A histidine on an exposed loop is the landmark of this site on the phosphocarrier protein HPr, here from an unclassified alphaproteobacterium. In HPr proteins, this histidine carries a phosphoryl group from one partner to the next.

Target sequence: MTDVYAHVEIKNIKGLHARAAAAFVKIADGFIGTDISVSKNGQEVSGKSILGLMTLAASKGTVITIKTEGAEAKKALDDLVGLVNEKFNED

The starting design is a 67-residue minibinder that meets the target with two helices: SFESEDEEELERAIKRIEDRIHRITRRLLRRPGGKDDERAYRRLERLNRIYMALREELRRAREERND

Predicted complex (target, then binder):
């Protein structure tokens, strides 16, 4: 089973808005052979879609789940969790 | 099942919004670190609000048709 996941809290003031979603997708797109999804409260979207991420409406304080599968799944997860923990380089 | 004209109009409007979002996204991802990104982000935020509103209206229209 090559599927890994992490729960991570949104910490930046604006949450998962357009700029944050773009930063997430820029990292996610670099993992070509990796399936990446993000979920909140049962809603699951592609981590490679800015529109998908924005529709989650994940605000500061919200816990999201990042799931990765396939090539480099663990590295992709670590990089994306790092981005969220660094507040999408905002604030 | 048969779709009303209102549902078809909503579906077309949703597709137009999706297409615009995809075009803006492609520009953002293709050109790293551009200064014009802030205008694009504001447009994406506005388009997302419209998209979500249209999706909700479509959901309600489909529910009313089935009642």
């Amino acid at each position: 089973m090559t599927d890994v996941y992490a729960h991570v809290e949104i910490k930046n003031i604006k949450g998962l808005h357009a700029r944050a979603a773009a930063a997430f997708v820029k990292i996610a797109d670099g993992f070509i052979g990796t399936d990446i999804s993000v979920s909140k409260n049962g809603q699951e979207v592609s981590g490679k879609s800015i529109l998908g991420l924005m529709t989650l409406a994940a605000s500061k304080g919200t816990v999201i789940t990042i799931k990765t599968e396939g090539a480099e799944a663990k590295k992709a997860l670590d990089d994306l969790v790092g981005l969220v923990n660094e507040k999408f380089n905002e604030d | 099942s048969f779709e009303s004209e209102d549902e078809e109009e909503l579906e077309r409007a949703i597709k137009r919004i999706e297409d615009r979002i995809h075009r803006i996204t492609r520009r953002l991802l293709r050109r790293p670190g551009g200064k014009d990104d802030e205008r694009a982000y504001r447009r994406l935020e506005r388009l997302n609000r419209i998209y979500m509103a249209l999706r909700e209206e479509l959901r309600r229209a489909r529910e009313e048709r089935n009642d």

Every structure and outcome below is computed rather than measured, so each verdict is a model's prediction of binding. Each round mutates the running best, which at first is the starting design.

## Round 1: Tyr51Leu

Tyr51, on the binder's second helix, rests against target Leu51 and Thr55. What does Tyr51Leu do?

Result: Predicted affinity is about the same, and the starting design stays. The leucine still touches target Leu51, but both it and binder Met52 are out of contact with target Thr55, which suggests that those contacts contribute little.

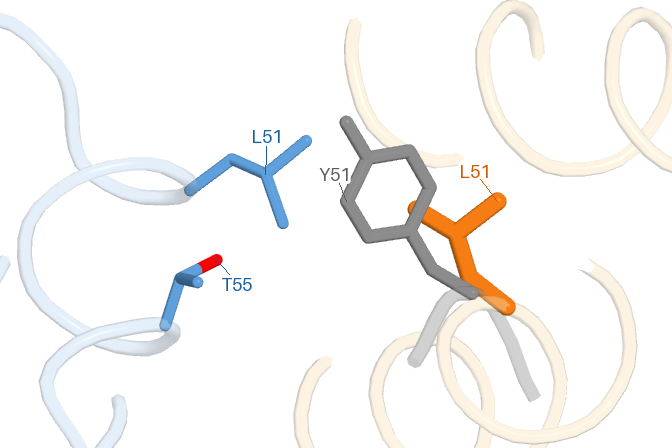
Tyr51Leu beside target Leu51 and Thr55, with the old side chain in gray, the new one in orange and target residues in blue. The close-ups each come from a single predicted structure, whose polar contacts are dashed; only those that persist from model to model count as bonds in the text.

## Round 2: Ile21Met + Glu45Lys

Binder Ile21, on the first helix, touches target Leu51. Glu45, on the second, lies against target His17 and Ala18 and hydrogen-bonds to the Ala18 backbone. How does Ile21Met + Glu45Lys fare?

Result: Predicted affinity falls sharply, and the pair is dropped. No reliable binding pose emerges. Lysine cannot accept a backbone hydrogen bond as glutamate can, a plausible cause, though the methionine may share the blame.

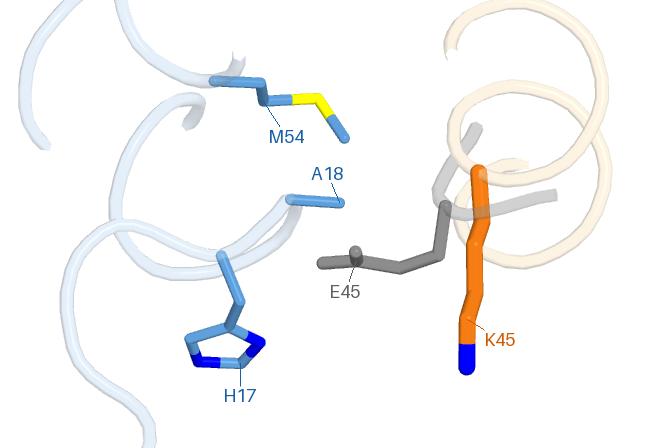
Glu45Lys with target His17, Ala18 and Met54.

## Round 3: Leu28Asp + Leu44Ile

On the binder's first helix, Leu28 grazes target Lys26; on its second, Leu44 sits against target Ala18 and Met54. What follows from Leu28Asp + Leu44Ile?

Result: The variant is a poorer predicted binder and is set aside. Ile44 keeps the leucine's partners and binder Glu18 reaches target Leu51, but Asp28 makes no lasting contact, and binder Leu29 loses target Val25 and Lys26. That lost packing may explain the decline, though neither mutation is tested alone.

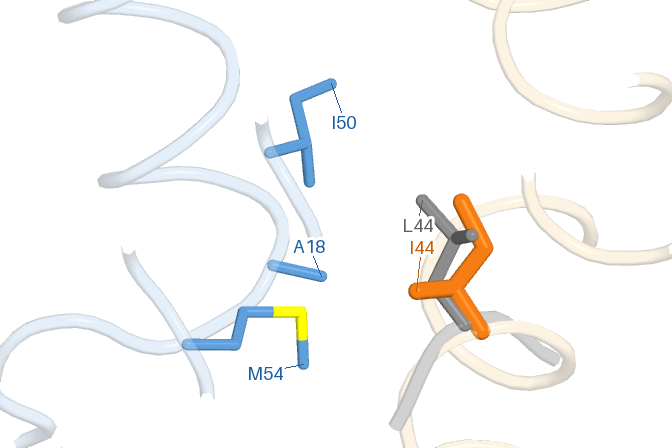
Leu44Ile with target Ala18, Ile50 and Met54.

## Round 4: Ile21Thr + Tyr41Gln

Binder Ile21 meets target Leu51, while Tyr41, on the second helix, covers target Ala18, Arg19 and Ala22. What happens with the smaller, polar pair Ile21Thr + Tyr41Gln?

Result: The design is predicted to bind more weakly and is not kept. Thr21 still meets Leu51, and Gln41 touches Ala18 and Arg19 and hydrogen-bonds to target His17. The binder shifts: its Asp37 gains a salt bridge to Arg19, but its Leu29 leaves target Val25 and its Glu45 stops packing against His17 and Ala18. The new polar contacts seem not to repay the lost packing.

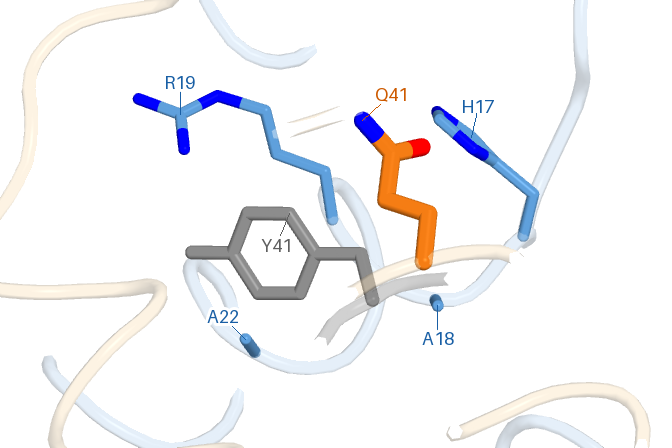
Tyr41Gln with target His17, Ala18, Arg19 and Ala22.

## Round 5: Asn48Phe

Asn48, on the binder's second helix, touches target Met54. What is the effect of Asn48Phe?

Result: Predicted affinity rises, and this becomes the running best. Phe48 spans target Leu51, Met54 and Thr55, a largely nonpolar patch that probably suits a broad ring better than a small amide. The gain comes even though binder Leu44 loses Met54, and binder Tyr51 and Met52 lose Thr55.

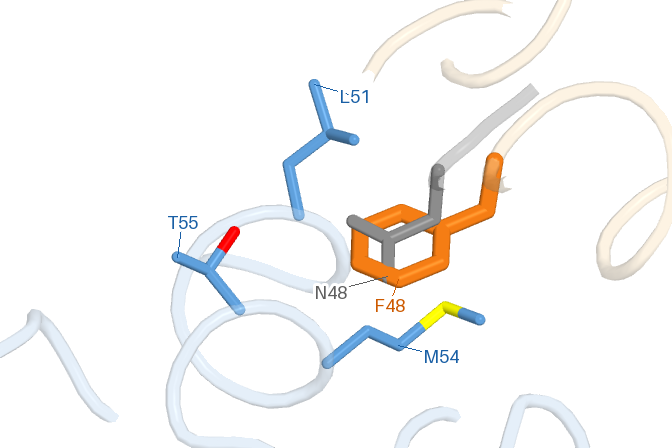
Asn48Phe with target Leu51, Met54 and Thr55.

## Round 6: Phe48Leu

Binder Phe48 now lies across target Leu51, Met54 and Thr55. How does Phe48Leu compare?

Result: Leucine makes a poorer predicted binder, so Phe48 stays. Leu48 reaches only Met54. Being hydrophobic is apparently not enough here without the reach of a ring.

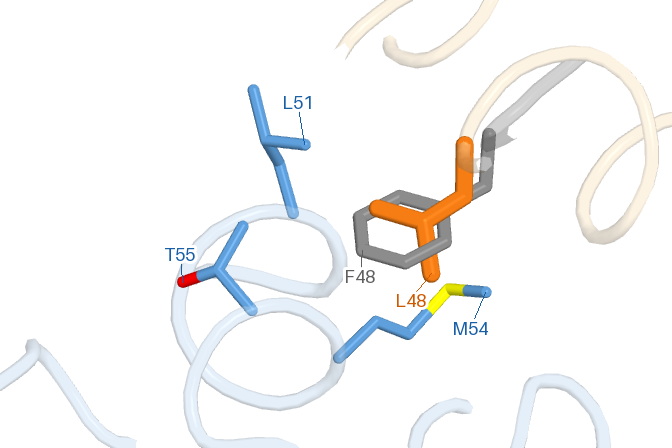
Phe48Leu with target Leu51, Met54 and Thr55.

## Round 7: Glu8Arg + Thr25Ile

On the binder's first helix, Glu8 has no consistent target partner and Thr25 touches target Ile50. What comes of Glu8Arg + Thr25Ile?

Result: The design is predicted to bind more tightly, and both mutations carry forward. Ile25 stays on Ile50, binder Leu29 joins it there, and binder Leu44 regains target Met54. Arg8 finds no partner, so improved nonpolar packing is the likelier cause, though an effect of charge cannot be excluded.

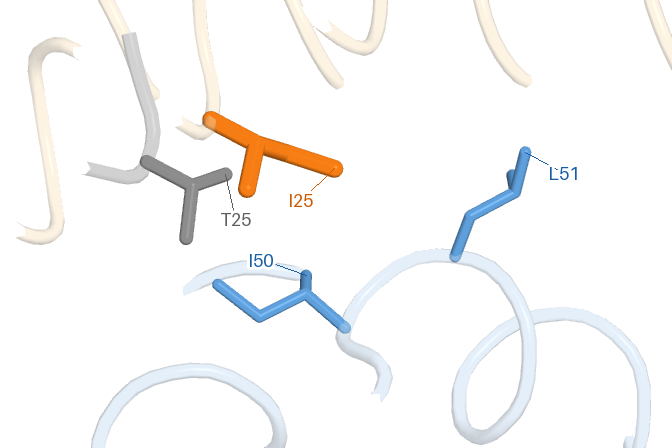
Thr25Ile with target Ile50 and Leu51.

## Round 8: Ile25Gln + Glu38Arg

Binder Ile25 leans on target Ile50, and Glu38, on the second helix, only brushes target Arg19. Where does Ile25Gln + Glu38Arg lead?

Result: This is a better predicted binder and the new running best. Gln25 still lies against Ile50 and adds hydrogen bonds to the backbone of target Lys48 and Ile50, while Arg38 has no stable contact. Nearby packing rearranges, with binder Leu29 moving from target Ile50 to Asp29, and binder Leu44 from target Met54 to Ile50. The backbone bonds probably drive the gain, but the two mutations are not separated.

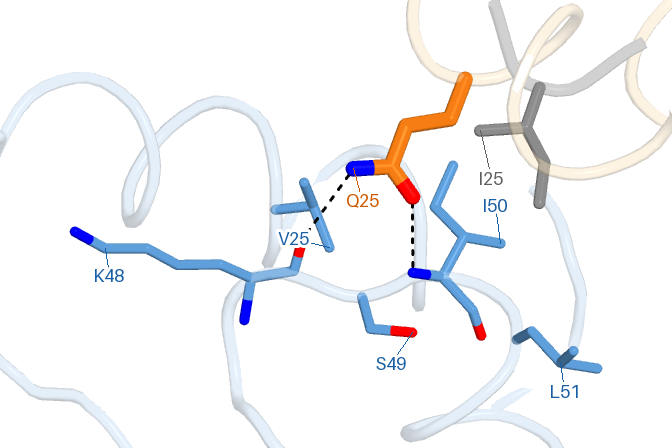
Ile25Gln with target Val25, Lys48, Ser49, Ile50 and Leu51.

## Round 9: Leu28Ile + Tyr51Asp

Binder Leu28 skims target Ala22, Lys26 and Ile50, and binder Tyr51 touches target Leu51. What does Leu28Ile + Tyr51Asp change?

Result: Predicted affinity hardly moves, and the running best stands. Ile28 settles against Lys26, Asp51 nearly lets go of Leu51, and contacts appear elsewhere, including binder Asp36 with target Arg19. Gains and losses may cancel, or both positions may matter little.

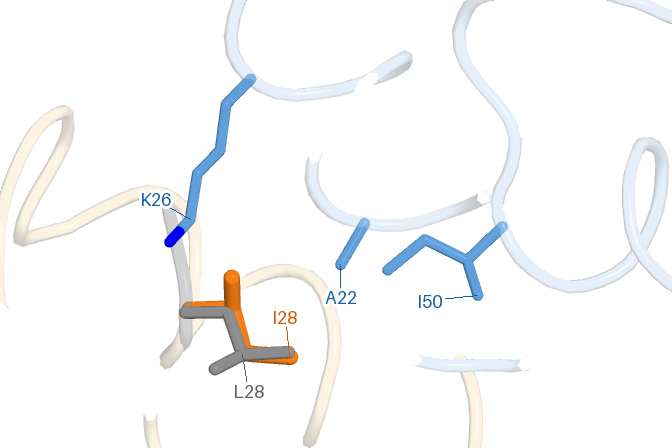
Leu28Ile with target Ala22, Lys26 and Ile50.

## Round 10: Glu18Gln + Phe48Tyr

Glu18, on the binder's first helix, just reaches target Leu51, while binder Phe48 covers target Leu51, Met54 and Thr55. How does Glu18Gln + Phe48Tyr do?

Result: It is predicted to bind about as tightly, and is not adopted. Gln18 remains marginal. Tyr48 gives up Leu51 but keeps Met54 and Thr55 and hydrogen-bonds to the Met54 backbone, suggesting that either aromatic ring can serve.

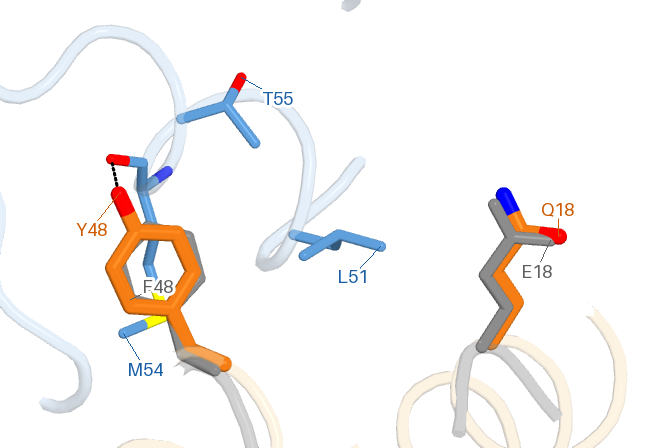
Phe48Tyr and Glu18Gln with target Leu51, Met54 and Thr55.

## Round 11: Gln25Tyr + Tyr51Phe

Binder Gln25 hydrogen-bonds to the backbone of target Lys48 and Ile50, and binder Tyr51 rests on target Leu51. What is expected of Gln25Tyr + Tyr51Phe?

Result: The variant is a far poorer predicted binder and is discarded. Phe51 keeps Leu51. Tyr25 touches target Val25 and Ile50 without the backbone bonds, and binder Leu29 and Leu44 each lose packing. The contacts point to position 25 as the likelier cause.

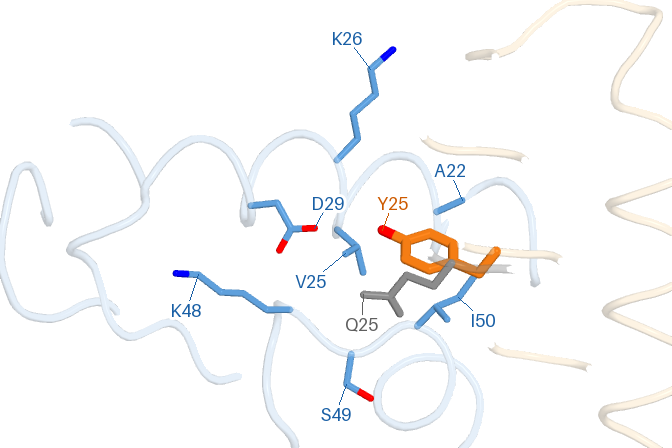
Gln25Tyr among target residues including Val25, Lys48 and Ile50.

## Round 12: Gln25Lys + Tyr41Trp

Binder Gln25 holds the target backbone at Lys48 and Ile50, and binder Tyr41 lies over target Ala18 and Arg19. What about Gln25Lys + Tyr41Trp?

Result: Predicted affinity falls steeply, and neither mutation is kept. Lys25 touches target Val25 and Ile50, forms a salt bridge with target Asp29 and bonds to the Lys48 backbone, but loses the hydrogen bond to Ile50. Trp41 touches only Arg19. Lysine's inability to accept a hydrogen bond, tryptophan's bulk, or both could be responsible.

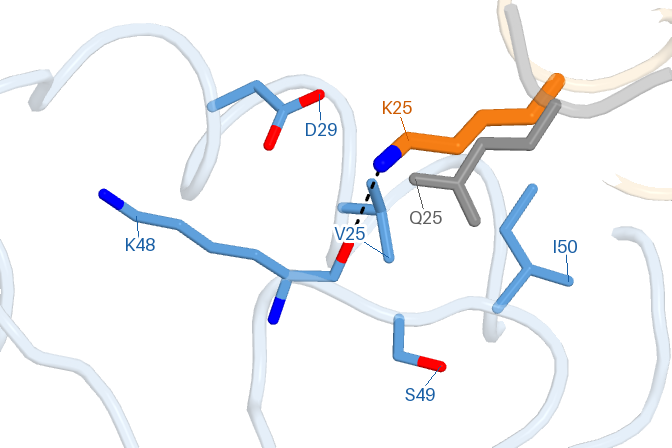
Gln25Lys with target Val25, Asp29, Lys48, Ser49 and Ile50.

## Round 13: Tyr41Leu

The ring of binder Tyr41 sits against target Ala18 and Arg19. What does Tyr41Leu do?

Result: Predicted affinity holds roughly level, and Tyr41 remains. Leucine touches the same residues, so this position appears to need some nonpolar surface more than it needs a ring or a hydroxyl.

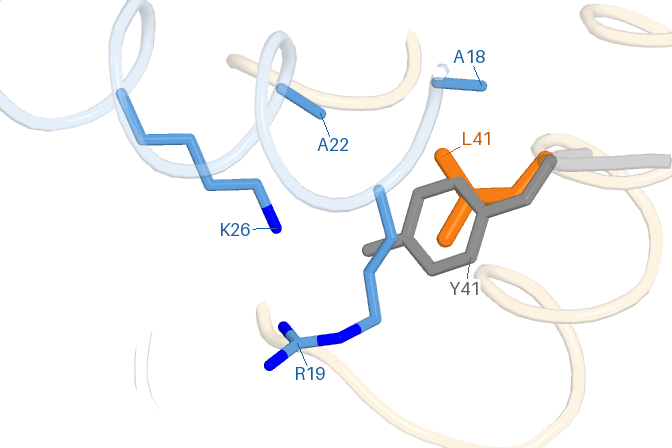
Tyr41Leu with target Ala18, Arg19, Ala22 and Lys26.

## Round 14: Tyr51Phe

Binder Tyr51 contacts target Leu51. How does Tyr51Phe behave on its own?

Result: It gives a comparable predicted binder, leaving the running best unchanged. Phe51 keeps the same contact, so the hydroxyl looks dispensable. This strengthens the case that Gln25Tyr causes the large loss in round 11.

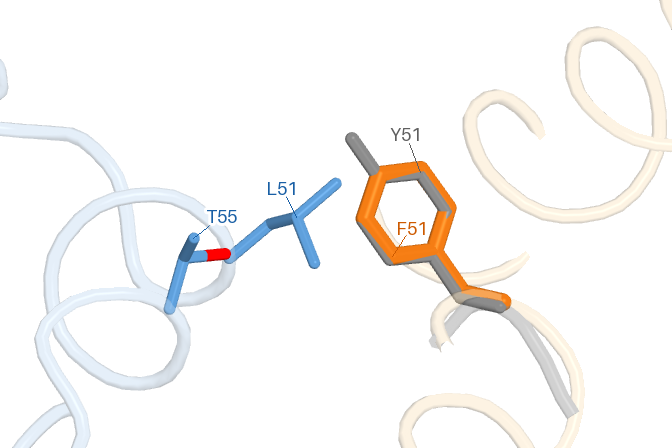
Tyr51Phe with target Leu51 and Thr55.

## Round 15: Gln25Trp

Binder Gln25 lies against target Ile50 and bonds to the backbone there and at target Lys48. What happens with Gln25Trp?

Result: The design is predicted to bind much more weakly, so Gln25 stays. Trp25 spreads over target Ala22, Val25, Lys26 and Ile50 but makes no backbone bonds. Binder Ile21 loses target Leu51, and binder Leu29 loses target Val25 and Asp29. The large ring probably crowds its neighbors as well as sacrificing the polar anchor.

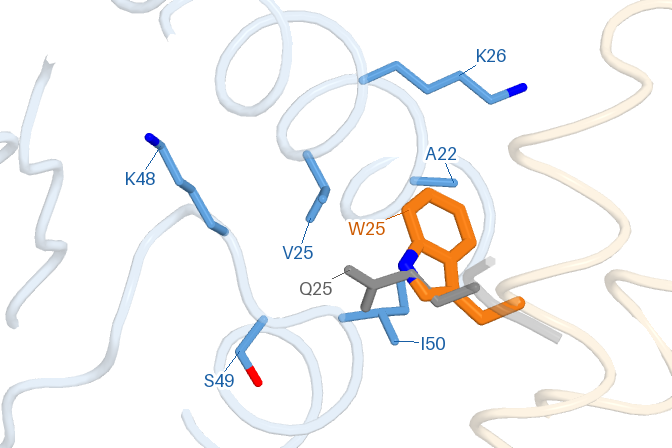
Gln25Trp with target Ala22, Val25, Lys26, Lys48, Ser49 and Ile50.

## Round 16: Gly34Ala + Leu44Lys

Gly34, in the loop between the binder's helices, lightly touches target Lys26, and binder Leu44 meets target Ala18 and Ile50. How does Gly34Ala + Leu44Lys fare?

Result: Predicted affinity falls a long way, and the pair is rejected. The binder cannot be placed with confidence, so there are no new contacts to explain the loss. Burying a charge against nonpolar residues is a likely cost, and replacing glycine might also strain the loop.

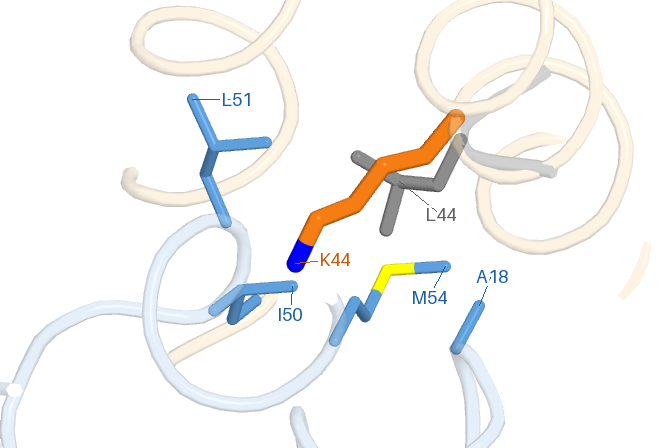
Leu44Lys laid onto the earlier design's pose, with target Ala18, Ile50, Leu51 and Met54.

## What this target wants

The best design overall comes from round 8 and differs from the start by Glu8Arg + Thr25Gln + Glu38Arg + Asn48Phe. It is a far better predicted binder than the starting design, with a confidently modelled interface.

Final sequence: SFESEDERELERAIKRIEDRIHRIQRRLLRRPGGKDDRRAYRRLERLFRIYMALREELRRAREERND

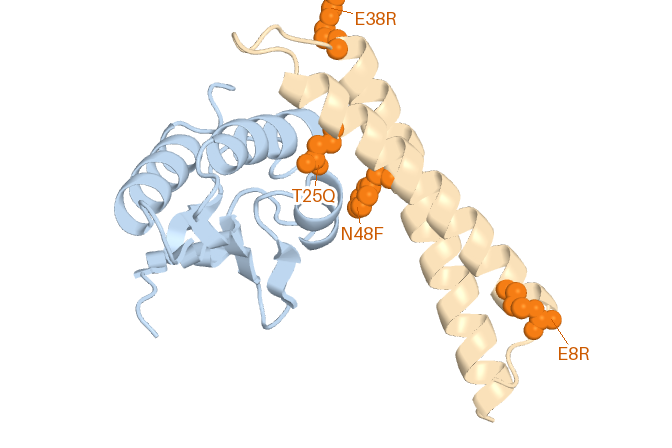
The final complex, with the target in pale blue, the binder in pale orange and the side chains that differ from the start as orange spheres.

The predictions favor an aromatic ring at binder position 48, over target Leu51, Met54 and Thr55, and a glutamine at position 25, whose amide can both donate and accept hydrogen bonds at the backbone of target Lys48 and Ile50. Around these, the favored design keeps nonpolar side chains: Ile21 on target Leu51, Leu29 on target Val25, Lys26 and Asp29, and Leu44 on target Ala18 and Ile50. It also keeps Glu45 bonded to the target's Ala18 backbone, though none of these supporting residues is tested alone.

Binder position 41 takes tyrosine or leucine against target Ala18 and Arg19, and position 51 is tolerant. The arginines at 8 and 38 have no demonstrated role.

The predictions disfavor bulky rings at position 25 and smaller side chains at 48. Less certainly, since the evidence comes from paired mutations, they disfavor lysine at 25, 44 or 45, aspartate at 28, and polar replacements at 21 and 41.